How do you hold on to a surface where greasy side chains, charges and exposed backbone sit side by side? Covering a nonpolar patch can pay, but a polar group stripped of its water needs a new partner. That is the problem posed by our target, a bacterial phage tail collar domain-containing protein.

The target sequence: MEAYIGTIQLFAGNYAPKDWAFCDGKLLNIRGNEAIFSIIGTQYGGDGHTTFALPNLPNVGDTRYIFCMVGIYPPRE

Our starting binder, an antibody Fv: VH: QVQLQQSGADLVRPGASVKLSCTASGFTIINYYMHWVKQRPEQGLEWIGRILAGTGETKYAPKFQDKATLTADTSSNTAYLQLSSLTSEDTAVYYCGRLEIQQSWGQGTTLTVSS VL: DIVMTQSQKLMSTSVGDRVSITCKASQIVRFDLAWYQQKPGQSPKPLIYLASFRNTGVPDRFTGSGSGTDFTLTINNVQSDDLADYFCLQTYGAPVTFGAGTKLELK

Predicted starting complex, target first:
Amino acid sequence: MEAYIGTIQLFAGNYAPKDWAFCDGKLLNIRGNEAIFSIIGTQYGGDGHTTFALPNLPNVGDTRYIFCMVGIYPPRE
Amino acid sequence: QVQLQQSGADLVRPGASVKLSCTASGFTIINYYMHWVKQRPEQGLEWIGRILAGTGETKYAPKFQDKATLTADTSSNTAYLQLSSLTSEDTAVYYCGRLEIQQSWGQGTTLTVSS
Amino acid sequence: DIVMTQSQKLMSTSVGDRVSITCKASQIVRFDLAWYQQKPGQSPKPLIYLASFRNTGVPDRFTGSGSGTDFTLTINNVQSDDLADYFCLQTYGAPVTFGAGTKLELK
């Protein structure tokens, strides 16, 4: 079963898995990332016109938080 | 790149049932809602319902709760709209679509219910 | 249900003009608002998604603005090909709901 877009979990590897990104506060263009933007908006940064940001979460020891970039579009309700 | 290909026009008798299809390319129906919409001549669009094959969720507008059944076949990336107990009020063009984010619409399927 | 209201049913304009079409939601829909164009006998043509982003192939004279409950589609330098019906829709809540439309015609 695929994860929901926007799922966050700790990961022990030193590279993000395919379709995941580290939660490092990176600015992303809204174009090309519209699904993520529709879910998290600008609550973690960005201008909401061209850019938005991923969460910026500190590492837990040598582990890092990863964010699901591609997956099930989460249902509302 | 997203494309939705709908089944061809259909002519059916009152009281029958029909099953319309919509095949997606450029995205998977496991991950995104497939919506179904009705349009009668010279009228706006009416939302019938949606299906998300990845979770099994379906939701229907109250008007269509007893008329429509939404199903999906993930292996063929195809969604289906079944309409039952057809009447002349069901004569319309039916569209499938991905409506969140960038809209993508199928070409429409014309259904004619004729006695 | 979230009611989408387009207060103008008919707008008369001239080629070259600037036209603004409004859509008001009965409750907050954030930016989950789209605009589409439809001509008689044709399928809906997407114009704007997420309130302000143009779909591929849509001329930049079409702009969308607003968030929350108040949304505007602006057509700059109206062309004769822009004469059509214009509808908003929201996908924030189920059921998905549509405005009743605004017809744009030449005077």

Numbering runs sequentially along each chain. Binder residues carry the label VH or VL, and unlabelled residues belong to the target. Every structure and outcome here comes from computation on predicted complexes, with nothing measured.

At the outset, VH lies against the loop from G71 to P75, while VL covers the helical residues E34, F37 and S38 and reaches R76. Each variant is compared with the best design so far, which we call the template.

## VH 31 and VL 92

We begin with N to R at VH position 31 and Y to W at VL position 92. In this variant, the predicted bond with the target is stronger than in the starting design.

VH N31 hydrogen-bonds to E2 and the G71 backbone. Arginine gives up the latter bond but makes a salt bridge with E2, a natural partner. VL W92 lies against R76, as the tyrosine did, and adds a backbone hydrogen bond. Either swap could be responsible, and both enter the template.

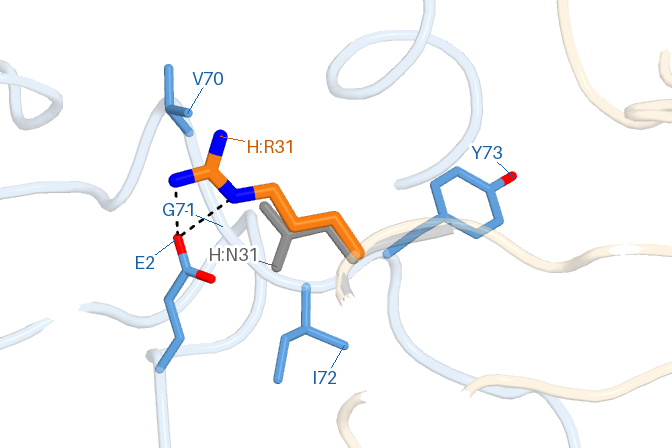
N to R at VH 31 beside E2 and V70 to Y73, with the old side chain gray, the new one orange and the target blue. Here and below, any dashes link polar atoms that lie close in one sampled model; only those that persist from model to model count as bonds in the text.

## VL 49

Y to K at VL position 49 renders the binder far less potent in predicted binding.

This framework tyrosine rests on E34 and hydrogen-bonds to it. Lysine offers a salt bridge, but VH R31 loses its hold on I72 and the Y73 backbone. An exposed charge pair may be a poor substitute for a rigid ring.

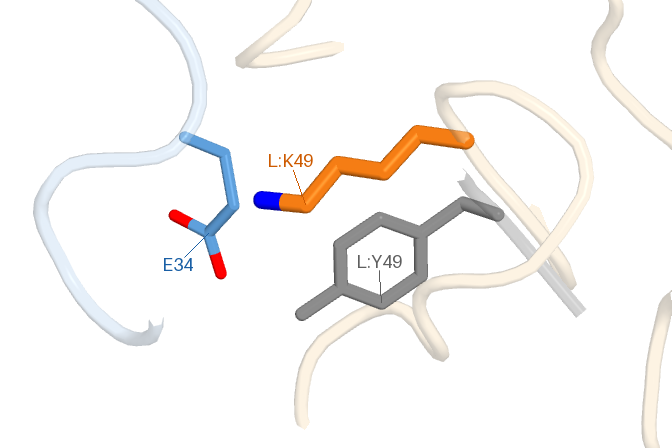
Y to K at VL 49, with E34.

## VH 101 and VL 30

Now take I to T at VH position 101 with R to T at VL position 30. Under this variant, interaction with the target is expected to be strongly disfavoured.

VH I101 touches E34, A35 and Y73, and the smaller, more polar threonine loses Y73. VL T30 drops the arginine's hydrogen bond to the S38 backbone. Either loss could matter.

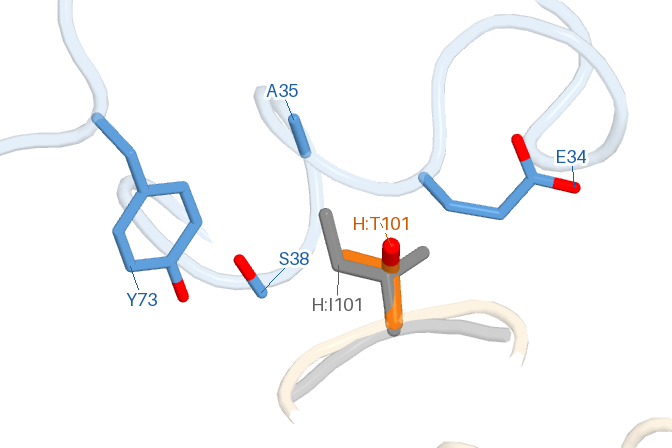
I to T at VH 101, with E34, A35, S38 and Y73.

## VH 101

I to K at VH position 101, applied alone, yields a much looser binder in the prediction.

Of the isoleucine's partners, lysine keeps only A35, despite the nearby negative charge of E34. I infer that this spot suits a compact nonpolar side chain.

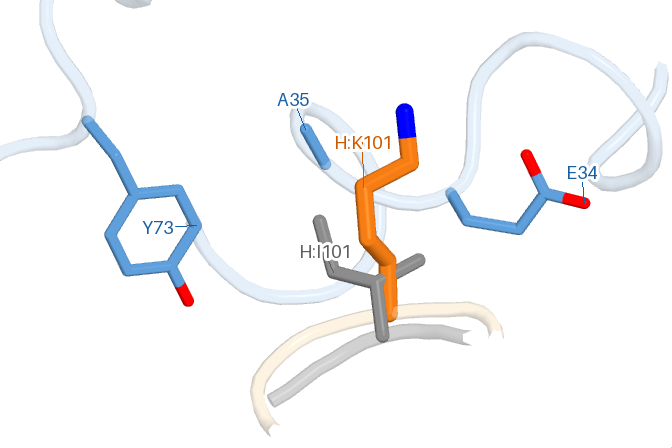
I to K at VH 101, with E34, A35 and Y73.

## VH 33 and 52

With Y to F at VH position 33 and L to K at VH position 52, the modelled bond is far weaker than in the template.

Phenylalanine keeps P75 but loses Y73 and the tyrosine's hydrogen bond to the R76 backbone. Lysine keeps I72 and hydrogen-bonds to Y4, but gives up the leucine's contact with P75. Putting charge on a greasy patch may be costly, though we cannot separate the swaps.

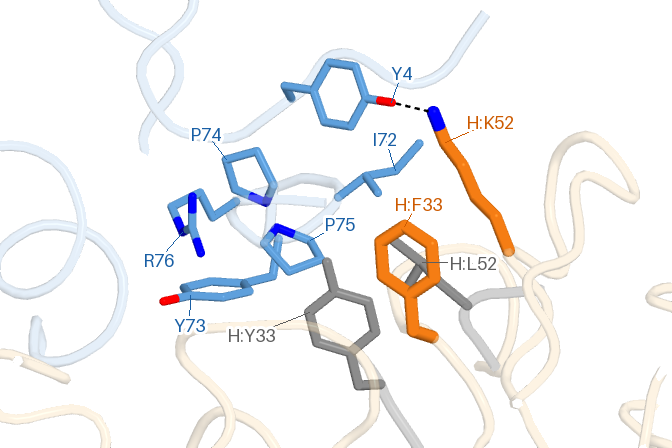
Y to F at VH 33 and L to K at VH 52, with Y4 and I72 to R76.

## VH 100 and VL 93

E to W at VH position 100, with G to E at VL position 93, is predicted to make the binder much less potent.

Tryptophan keeps the glutamate's contact with Y73 and adds S38, but VH Y32 loses A35 and Y73. VL 93, which only grazed R76, now puts a negative charge near E77. Crowding and repulsion are both plausible causes.

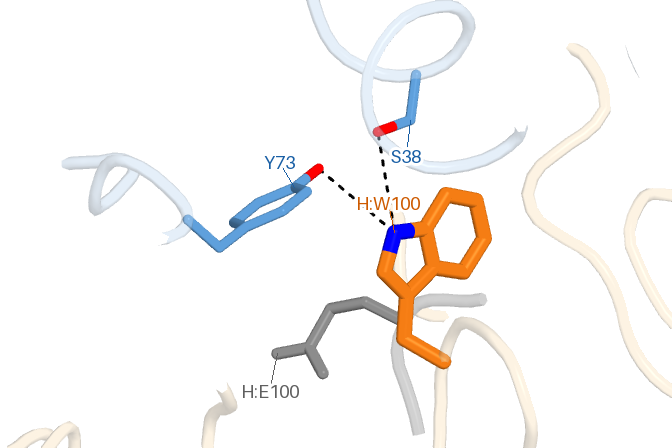
E to W at VH 100, with S38 and Y73.

## VL 32

Under D to H at VL position 32, we expect the interaction to be favoured.

The aspartate began in a salt bridge with R76, but in the template it merely brushes S38. Histidine settles against S38 and hydrogen-bonds to its backbone, while VL R30 lets go of that backbone. Replacing an idle charge with a ring that both packs and bonds probably helps. This swap joins the template.

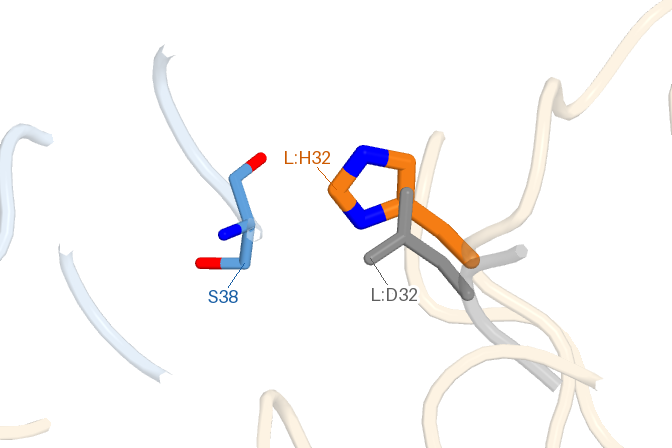
D to H at VL 32, with S38.

## VL 50

L to V at VL position 50 yields a far looser predicted binder.

Leucine lies against S38, whereas the shorter valine touches F37 instead. Reach may matter here, but the contacts hardly explain so large a drop.

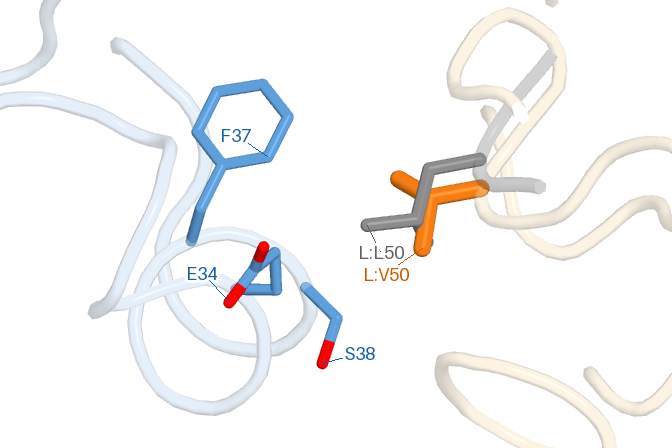
L to V at VL 50, with E34, F37 and S38.

## VH 30

In the variant with I to V at VH position 30, the computed bond is about as strong as in the template.

Both side chains only skim E2 and I72, so trimming a carbon changes little. We keep the template.

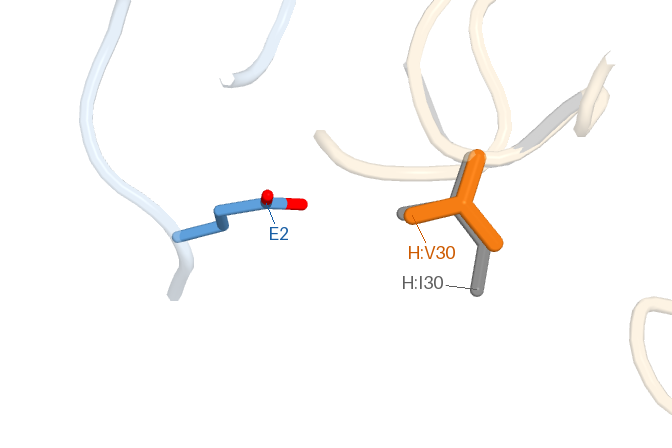
I to V at VH 30, with E2.

## VL 30

R to T at VL position 30, now alone, leaves predicted potency essentially unchanged.

The arginine just grazes G41, and threonine makes no lasting contact. This points toward VH 101 as the trouble in the earlier pair, although VL R30 still had its hydrogen bond then. The template stands.

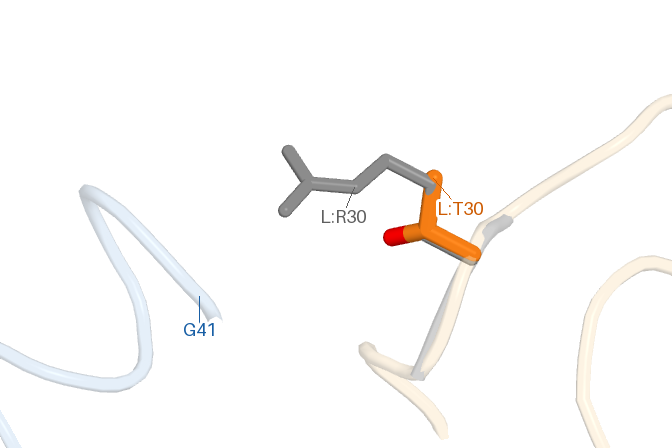
R to T at VL 30, with G41.

## VH 32 and VL 92

Under Y to V at VH position 32 and W to D at VL position 92, the modelled interaction is heavily disfavoured.

Valine abandons the tyrosine's contacts with A35 and Y73. Aspartate keeps the backbone hydrogen bond to R76, but trades the tryptophan's packing for a salt bridge. That charge pair apparently cannot make up for removing both rings.

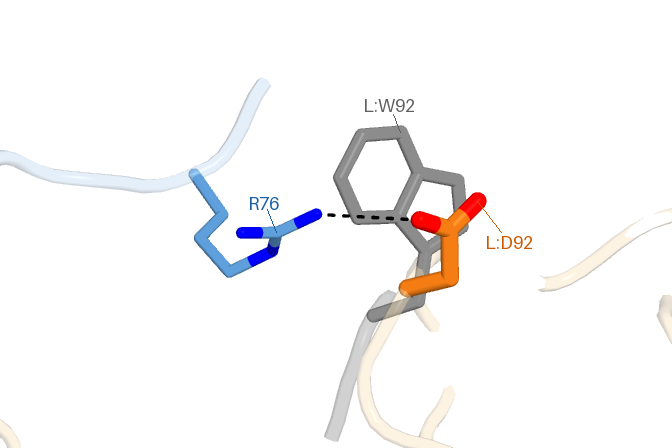
W to D at VL 92, with R76.

## VH 30 again

I to N at VH position 30 yields a binder predicted to be equivalent to the template.

Isoleucine skims E2 and I72, and asparagine skims only I72. This edge position seems indifferent to polarity, and we carry nothing forward.

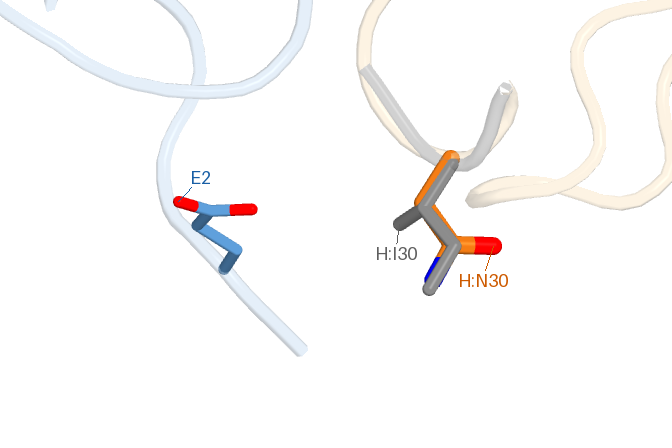
I to N at VH 30, with E2.

## VH 54 and VL 53

With G to Y at VH position 54 and F to Y at VL position 53, the predicted bond is much weaker.

The glycine hardly meets M1 and I72, while VH Y54 rests on I72 and hydrogen-bonds to the E2 backbone. VL Y53 keeps I30, but exchanges packing on F37 and H49 for hydrogen bonds to the G48 and H49 backbone. The added bonds leave this outcome unexplained.

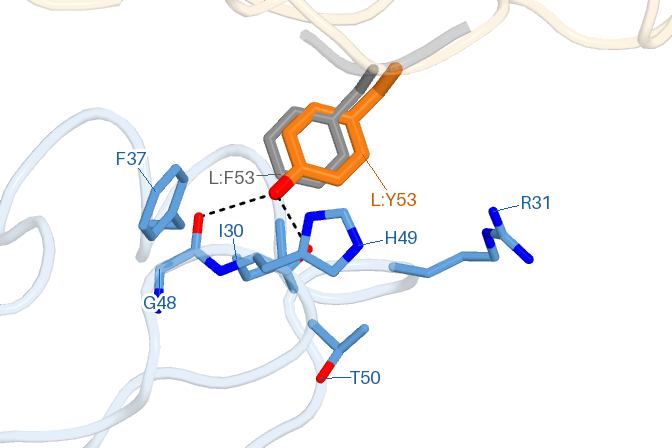
F to Y at VL 53, with I30, F37, G48 and H49.

## VH 54

G to N at VH position 54, by itself, makes the binder less potent in the model.

Asparagine turns a glancing contact with I72 into packing, as tyrosine did. Since both variants suffer, this loop may need glycine's small size or backbone freedom.

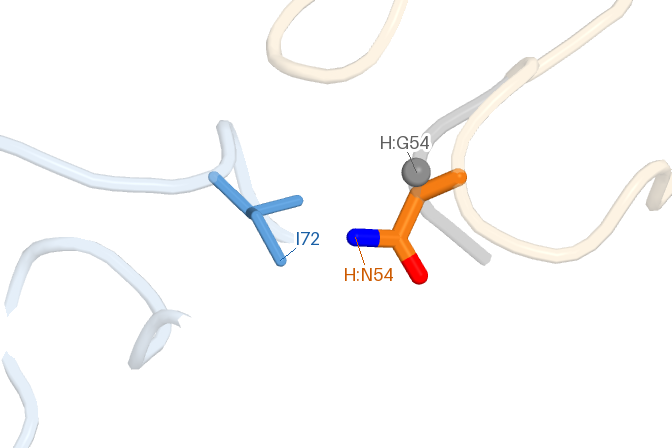
G to N at VH 54, with I72.

## VH 33

Under Y to R at VH position 33, binding is predicted to be sharply disfavoured.

The tyrosine ring rests on P75. Arginine leaves it for Y73 and a hydrogen bond to the P74 backbone, while VH Y32 loses A35 and Y73. Aromatic rings pack well on proline, and a flexible, charged chain seems a poor replacement.

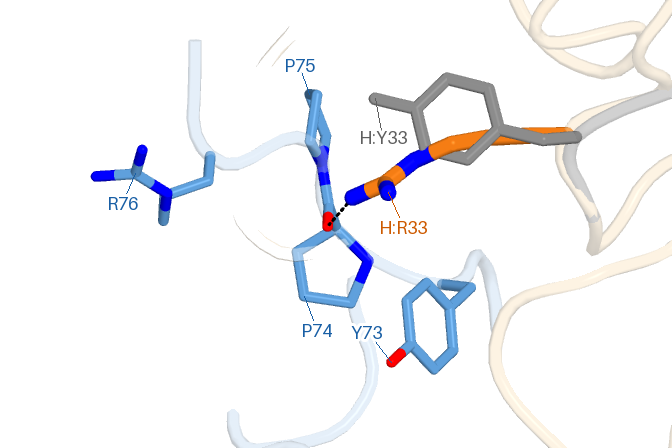
Y to R at VH 33, with Y73 to R76.

## VH 32

Y to F at VH position 32 yields a binder that computes as comparable to the template.

Both rings lie against A35 and Y73, so the hydroxyl looks dispensable. The template keeps its tyrosine.

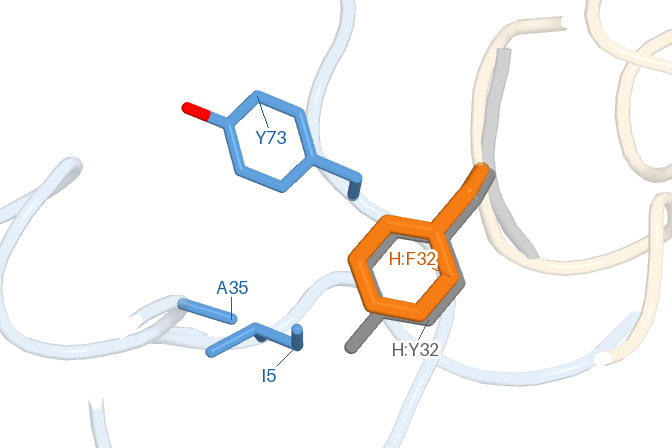
Y to F at VH 32, with I5, A35 and Y73.

## VL 53

With F to L at VL position 53, the expected bond is roughly as strong as before.

Phenylalanine covers I30, F37 and H49. Leucine only brushes I30 and H49, but VL L50 picks up F37, which may compensate. The template is unchanged.

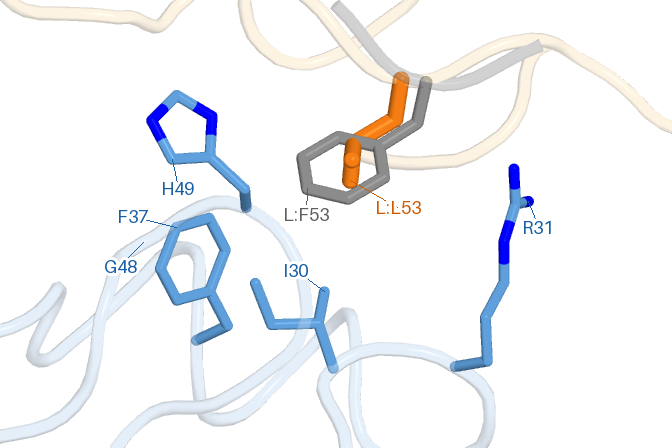
F to L at VL 53, with I30, F37 and H49.

## VH 55

T to I at VH position 55 renders the binder more potent in predicted binding.

Threonine scarcely reaches M1, Y4 and I72. Isoleucine packs against all of them and P75 too. Replacing a hydroxyl with extra hydrocarbon plausibly suits this greasy patch, and we keep the swap.

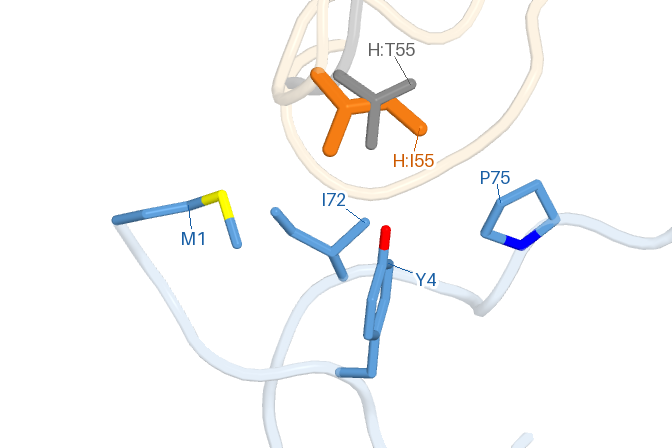
T to I at VH 55, with M1, Y4, I72 and P75.

## What this target wants

That last variant is our overall best, predicted to bind far better than the start, with a confidently modelled interface. It carries VH R31, VH I55, VL H32 and VL W92.

Its sequence: VH: QVQLQQSGADLVRPGASVKLSCTASGFTIIRYYMHWVKQRPEQGLEWIGRILAGIGETKYAPKFQDKATLTADTSSNTAYLQLSSLTSEDTAVYYCGRLEIQQSWGQGTTLTVSS VL: DIVMTQSQKLMSTSVGDRVSITCKASQIVRFHLAWYQQKPGQSPKPLIYLASFRNTGVPDRFTGSGSGTDFTLTINNVQSDDLADYFCLQTWGAPVTFGAGTKLELK

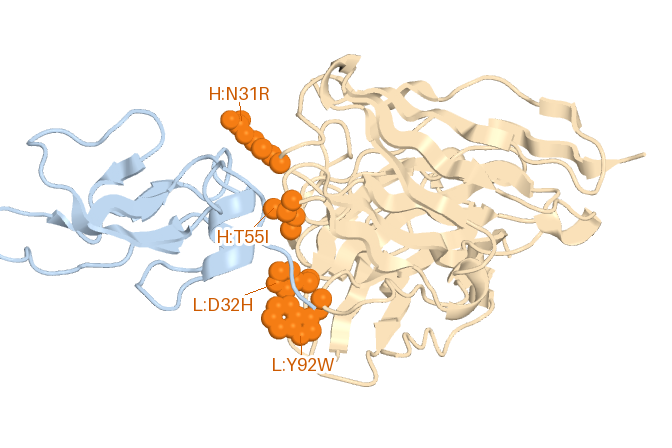
The final complex, with the target pale blue, the binder pale orange and the side chains that differ from the start as orange spheres.

The predictions favour nonpolar cover for the patch around M1, Y4, I72 and P75, supplied by VH I55, VH L52 and VH Y33. Along the helix, they favour a ring at VH 32, isoleucine at VH 101, tyrosine at VL 49, and VL L50 and VL H32 against S38. VH R31 at E2 and VL W92 at R76 look useful, though they were only introduced together.

There appears to be latitude at VH 30 and VL 30, and VL 53 accepts leucine. The predictions argue against adding a side chain at VH 54, shortening VL 50, or replacing well-packed side chains with charged ones, even when a salt bridge is on offer.